# Mutating a minibinder against a lipocalin-like protein

The target is a lipocalin-like protein from Chryseobacterium.

Target sequence: MKKILLLAVAAGFVFSSCKKDDDDQNLIIGTWKVNKFSYKYGNGSSETEIPDECAAKSTIVFKEDGALISNDYYKTGGNCVSDNDMGTYSYNESGKTLAMNLEDNTINFKVLNLTNSELALQGENDDYDGDGTNDEYIVYLKR

Starting binder: MSAVERAREILEAAARGERPGSKAELREAIRILVESEVPLEERRRVGFLLRRSPDAIPPITAYAYYRKLIQ

Co-folded model of the target and the binder:
Amino acid sequence: MKKILLLAVAAGFVFSSCKKDDDDQNLIIGTWKVNKFSYKYGNGSSETEIPDECAAKSTIVFKEDGALISNDYYKTGGNCVSDNDMGTYSYNESGKTLAMNLEDNTINFKVLNLTNSELALQGENDDYDGDGTNDEYIVYLKR
Amino acid sequence: MSAVERAREILEAAARGERPGSKAELREAIRILVESEVPLEERRRVGFLLRRSPDAIPPITAYAYYRKLIQ
């Protein structure tokens, strides 16, 4: 994956840095806040859940060097507290896949959308109730 | 209460959005269920409930916990 085009060097050619950008490493890099998440069931119905004001502070940070930080916020005893975890990630822009290693566990997502302000990740489907159809799990992040 | 029963209670309370323990307590509860050989069907159900816990466990973390529970 040759991202670095040599470059050009040309900073002067960047006219709309705030819309799409062809540098795929740059688009995912940065801090993303949890926005919402949804389930899509095998019968076609779906539900969307929006975290409360504390949980909505949660972020995931993708760093240029392949490191990631997960910053979790949740209420305990009436207070909004945080707890974090560090890991690594691998993003394959052409395959639309994102793998994360957190706490000796590898989890895989399909990247459904990635723009300067939106990131949508679909987890691996599973048929937890054994009815022969899988459910979908999608996390939406924003910045 | 046994370690398994306490671990299950911690995870189920988190799945209900109640006051769960810290992230470290959730990790330990998961480890106990997996290492105590709690049946896979039960671990899968707990993990699915955790993925639906919007206020207690952020969704990427909840998904990571689900994947650990069903391994």

All structures and outcomes here come from computation, and none has been measured in an experiment.

## Lysine 23 to leucine, arginine 51 to methionine, threonine 61 to valine

This candidate is favored by the calculation and becomes the parent sequence, the base for further mutations. Binder positions 23 and 61 give up polar bonds to target Asp72, and Val61 rests against target Glu103. Where arginine made a backbone hydrogen bond to target Tyr39, Met51 nestles among the target's Tyr39, Tyr128 and Tyr137. Flexible, nonpolar methionine plausibly suits those rings, though the mutations share the credit.

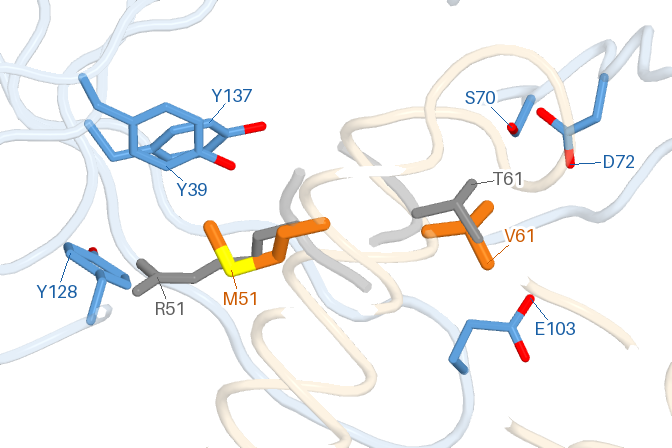
Arginine 51 to methionine and threonine 61 to valine near target Tyr39, Glu103 and Tyr128, with old side chains gray, new ones orange and target residues blue. Here and below, any dashes link polar atoms that lie close in one sampled model; the text follows the consensus of the predictions, so the two can differ.

## Glycine 17 to leucine, alanine 64 to tyrosine

The calculation disfavors this pair. Leu17 loses glycine's backbone hydrogen bonds to target Thr76 and Gly77, while Tyr64 reaches target Leu102 but drops alanine's backbone bond to target Asn105. Either site may prefer a small residue.

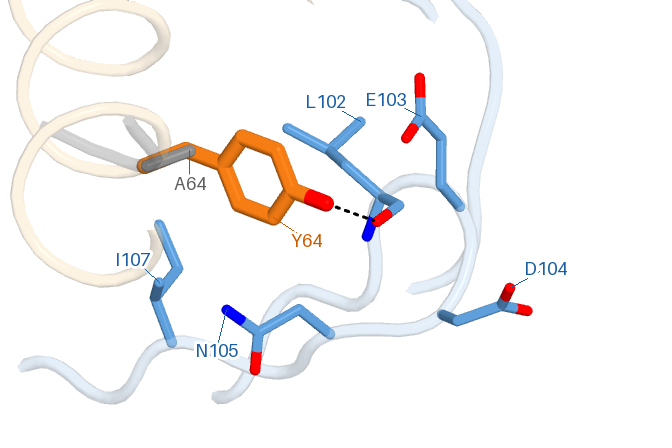
Alanine 64 to tyrosine beside target Leu102, Asn105 and Ile107.

## Proline 59 to tyrosine, valine 61 to glutamine

These mutations are disfavored. Tyr59 extends proline's packing to target Lys36, Pro51 and Val139, and Gln61 adds a hydrogen bond to target Glu103. Backbone bonds to target Thr76 and Gly77 disappear elsewhere, perhaps outweighing the local gains.

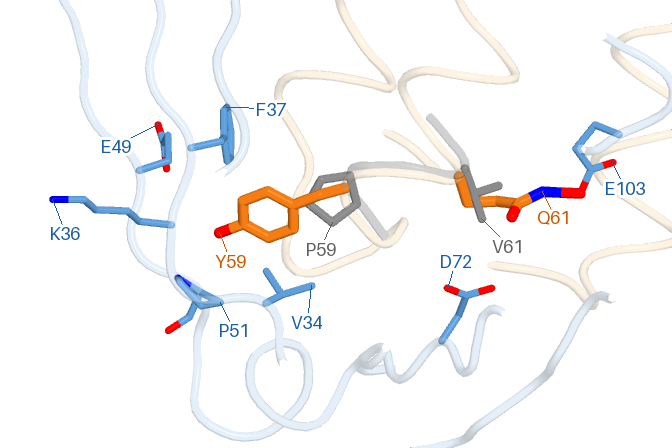
Proline 59 to tyrosine and valine 61 to glutamine, with target Val34, Phe37 and Glu103.

## Arginine 44 to alanine, proline 58 to valine

The result is strongly disfavored. Ala44 cannot replace arginine's salt bridge to target Asp126, Val58 loses proline's contact with target Asp72 and Tyr74, and the binder shifts. Removing a positive charge beside an acidic loop is a plausible contributor.

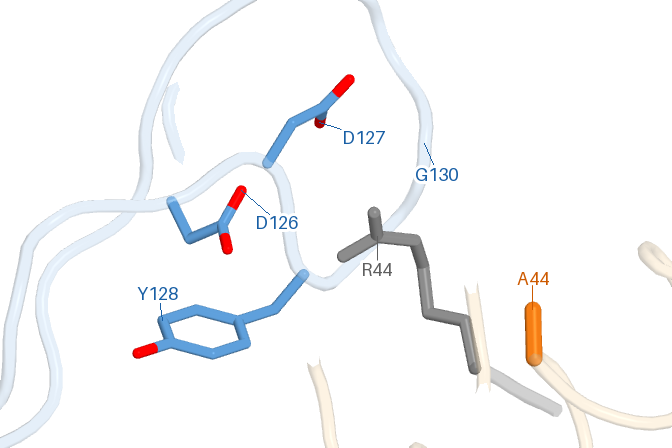
Arginine 44 to alanine near target Asp126 and Asp127.

## Arginine 19 to leucine, proline 58 to asparagine

The calculation favors this candidate, and both mutations join the parent sequence. Leu19 preserves arginine's contacts with target Tyr74 and Thr76. Asn58 lies against target Ser58 and donates a hydrogen bond to target Asp72, which proline cannot do. Binder Gly21 and Leu23 also gain backbone bonds, so the benefit may be spread across several positions.

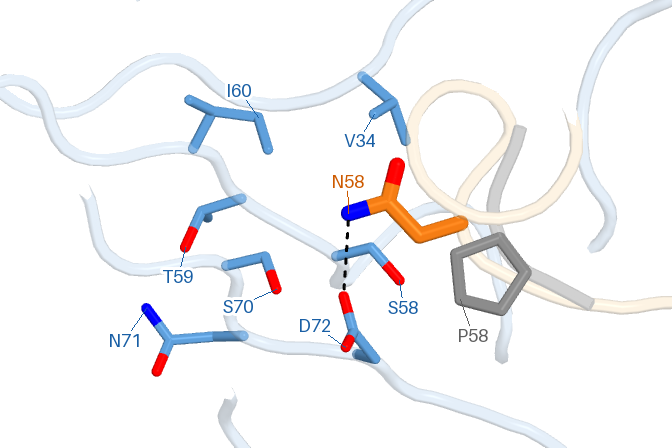
Proline 58 to asparagine beside target Ser58 and Asp72.

## Phenylalanine 48 to leucine, tyrosine 63 to leucine

This double substitution is disfavored. Phe48 touches target Tyr39, Tyr41, Tyr128 and Asp129, of which leucine retains only Tyr128. Leu63 loses some packing and tyrosine's hydrogen bond to the backbone of target Glu124. Broad rings probably cover this tyrosine-rich surface better.

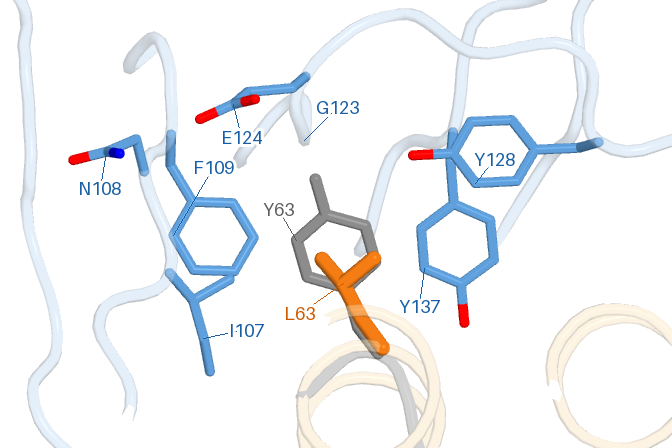
Tyrosine 63 to leucine among target Ile107, Phe109 and Tyr137.

## Leucine 23 to arginine, proline 54 to alanine

The pair is disfavored by the calculation. Arg23 gains salt bridges to target Asp72 and Glu103 but loses leucine's backbone bond to target Tyr74. Ala54 only grazes target Asp52, with which proline shared a backbone bond. The added charge pairing apparently fails to compensate.

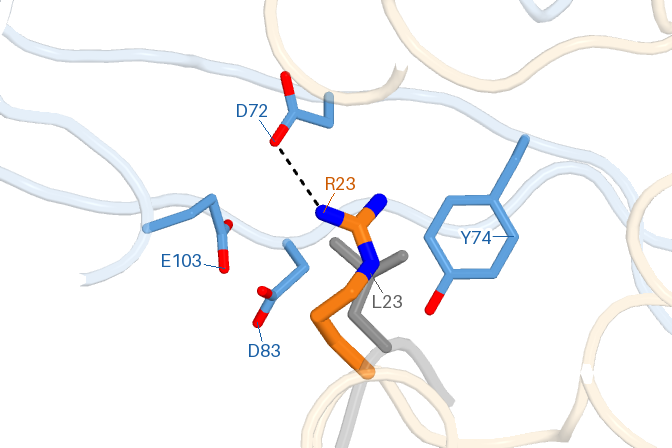
Leucine 23 to arginine near target Asp72, Tyr74 and Glu103.

## Glycine 21 to alanine, asparagine 58 to proline, lysine 68 to arginine

Together, these are disfavored. Each position loses a hydrogen bond to the target: 21 to Thr76, 58 to Asp72, and 68 to the backbone of Glu103. Their individual costs cannot be separated.

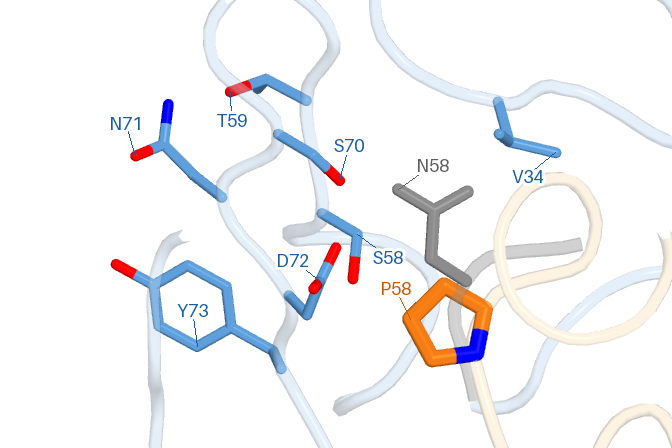
Asparagine 58 to proline beside target Ser58 and Asp72.

## Arginine 52 to leucine, serine 53 to leucine

The calculation heavily disfavors this candidate and cannot place it reliably on the target. In the parent sequence, Arg52 leans on target Tyr39 and pairs with target Glu47, while Ser53 hardly participates. Losing that charge may matter, but there are no dependable new contacts to inspect.

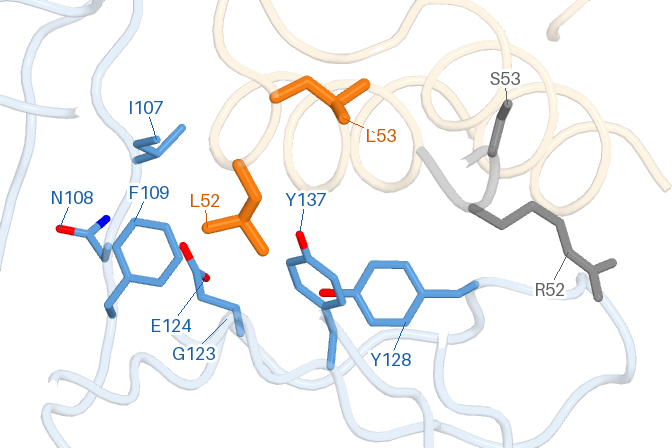
Arginine 52 to leucine and serine 53 to leucine, overlaid on the parent's pose, with target Phe109, Tyr128 and Tyr137.

## Tyrosine 63 to phenylalanine, tyrosine 66 to proline

This combination is disfavored by a wide margin. Phe63 keeps the ring's packing but lacks the hydroxyl that bonds to target Glu124. Pro66 loses tyrosine's contacts with target Asp126 and Tyr128, and proline may also distort the binder's last helix.

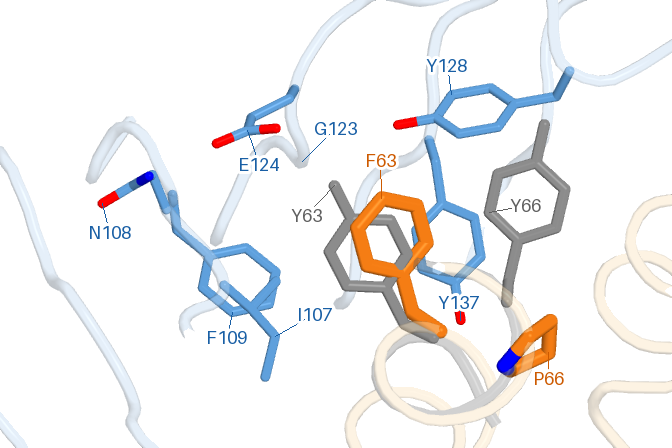
Tyrosine 63 to phenylalanine and tyrosine 66 to proline, with target Glu124 and Tyr128.

## Leucine 23 to arginine, methionine 51 to isoleucine, asparagine 58 to proline

The calculation strongly disfavors the trio. The original residues touch the target at Tyr74, the tyrosine cluster around Tyr39, and Asp72. No trustworthy arrangement emerges for their replacements, so contacts cannot show which is responsible.

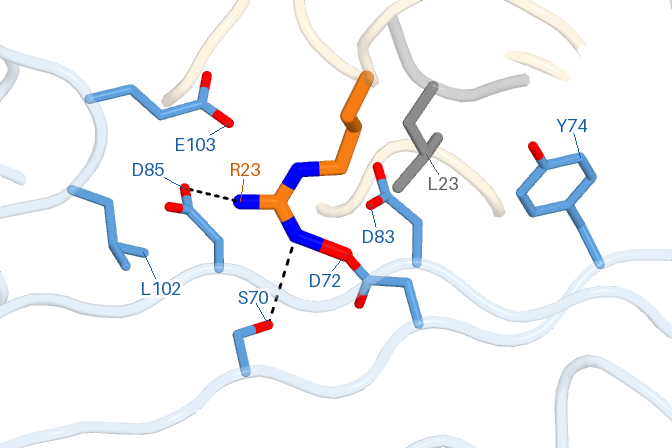
Leucine 23 to arginine with target Asp72, Tyr74 and Asp83.

## Leucine 23 to lysine, isoleucine 57 to glycine

The calculation is essentially indifferent, so the parent sequence stays. Lys23 adds a salt bridge to target Asp72 and keeps the backbone bond to target Tyr74, while position 57 remains peripheral. Binder Asn58 trades its bond to that same aspartate for bonds to the target backbone, so gains and losses may cancel.

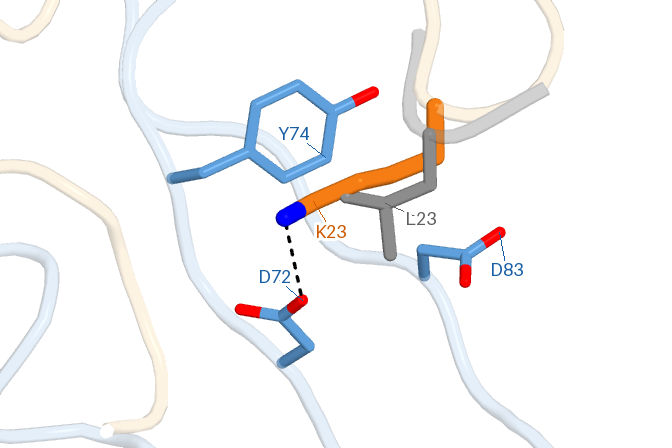
Leucine 23 to lysine near target Asp72, Tyr74 and Asp83.

## Valine 61 to threonine, lysine 68 to arginine

This candidate is disfavored. Thr61 exchanges valine's packing against target Glu103 for a hydrogen bond to target Asp72, and Arg68 loses lysine's bond to the target backbone. The new polar bond may not repay the cost of shedding water.

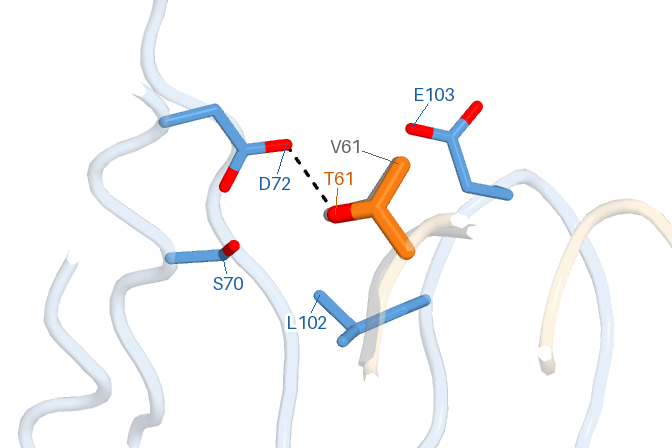
Valine 61 to threonine with target Asp72 and Glu103.

## Glycine 21 to serine, arginine 52 to tryptophan

These changes are sharply disfavored. Ser21 loses glycine's backbone bond to target Thr76. Trp52 abandons the salt bridge with target Glu47 and sits on a different patch, the target's Val34, Ile60 and Leu141, suggesting a rearranged interface. Both candidates that replace Arg52 fare very poorly, although neither isolates it.

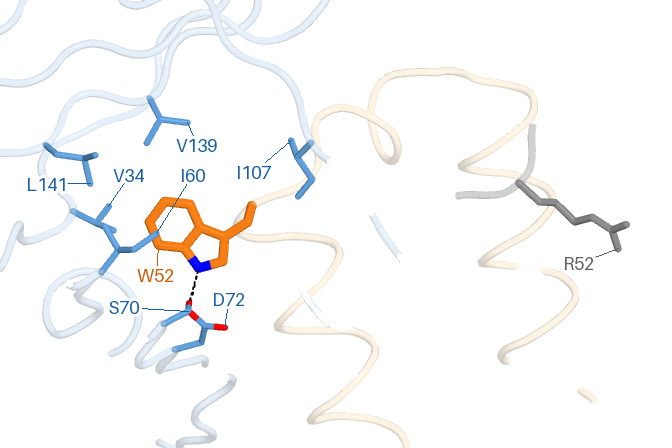
Arginine 52 to tryptophan near target Val34, Ile60 and Leu141, with the parent binder overlaid on the new pose.

## Tyrosine 65 to phenylalanine, lysine 68 to arginine

Neither favored nor disfavored, this pair is not carried forward. Phe65 still rests against target Glu103, but both positions lose their hydrogen bonds to it. Those bonds may be dispensable, or offset by new contacts between binder Glu18 and the target loop around Gly77.

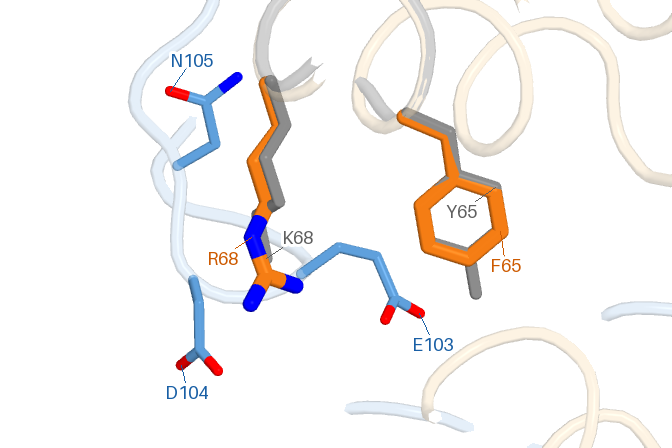
Tyrosine 65 to phenylalanine and lysine 68 to arginine beside target Glu103, Asp104 and Asn105.

## Glutamate 18 to tryptophan, methionine 51 to valine, valine 61 to arginine

The calculation disfavors this set. Trp18 finds no lasting partner, and the shorter Val51 keeps only Tyr137 of the target's tyrosine cluster. Arg61 forms salt bridges with target Asp72, Asp85 and Glu103, while binder Asn58 loses its hydrogen bond. Again, extra charge pairs seem unable to cover the losses.

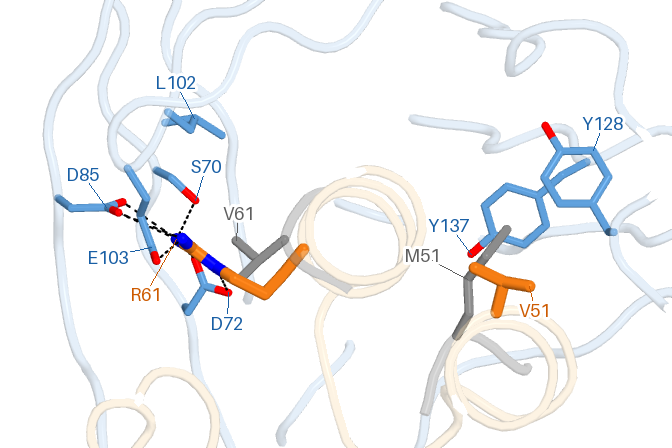
Methionine 51 to valine and valine 61 to arginine, with target Asp72, Glu103 and Tyr137.

## Phenylalanine 48 to leucine, asparagine 58 to glutamate, tyrosine 63 to lysine

This candidate is strongly disfavored, and its placement is too uncertain to read contacts from. Judging from the parent sequence, it removes well-packed rings, brings a negative charge near target Asp72, and puts lysine against the target's nonpolar Ile107 and Phe109. Any of these could contribute.

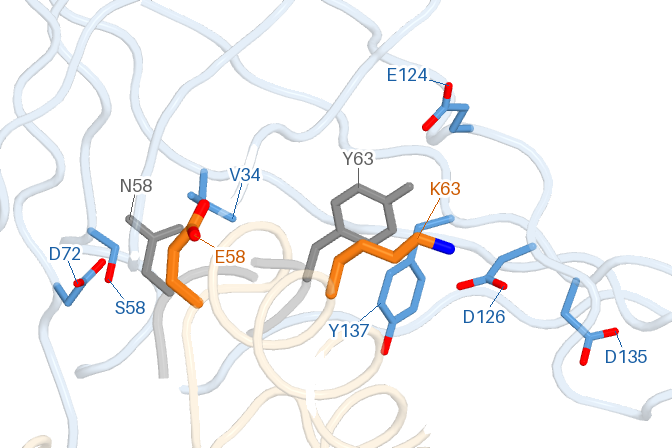
Asparagine 58 to glutamate and tyrosine 63 to lysine, with target Asp72, Glu124 and Tyr137.

## What this target wants from a binder

The best design, strongly favored over the start, carries arginine 19 to leucine, lysine 23 to leucine, arginine 51 to methionine, proline 58 to asparagine and threonine 61 to valine.

Final binder: MSAVERAREILEAAARGELPGSLAELREAIRILVESEVPLEERRRVGFLLMRSPDAINPIVAYAYYRKLIQ

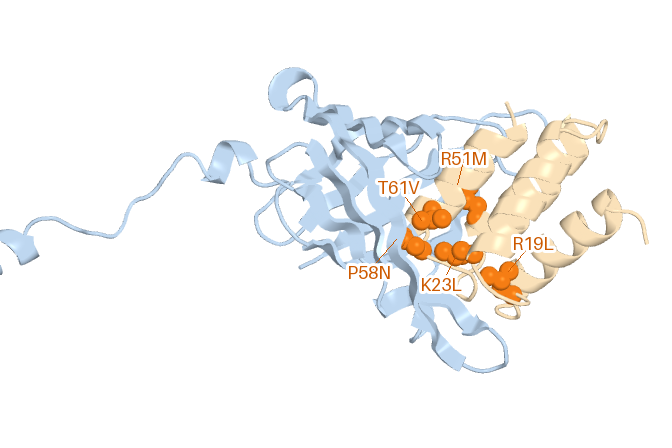
The final complex, with the target pale blue, the binder pale orange and side chains that differ from the start as orange spheres.

The predictions favor broad nonpolar coverage: binder Phe48 and Met51 against the target's tyrosine cluster, and binder Tyr63 against target Ile107 and Phe109. Binder Pro59 and the never-varied Ile60 cover the target surface around Val34 and Met100, with compact Val61 and Ala64 alongside.

Around that core, they favor well-placed polar partners. Binder Arg44 and Tyr66 meet target Asp126, binder Arg52 meets target Glu47, and binder Asn58 bonds to target Asp72. Binder Leu19, Gly21 and Leu23 hold target Thr76 and Tyr74 through backbone bonds, while positions 23, 57, 65 and 68 tolerate some change.

Because the mutations come in groups, these individual preferences are inferences. Overall, the predictions favor keeping the aromatic rings and the arginines at 44 and 52, avoiding proline in the middle of the last helix, and not trading existing packing or backbone bonds for extra salt bridges.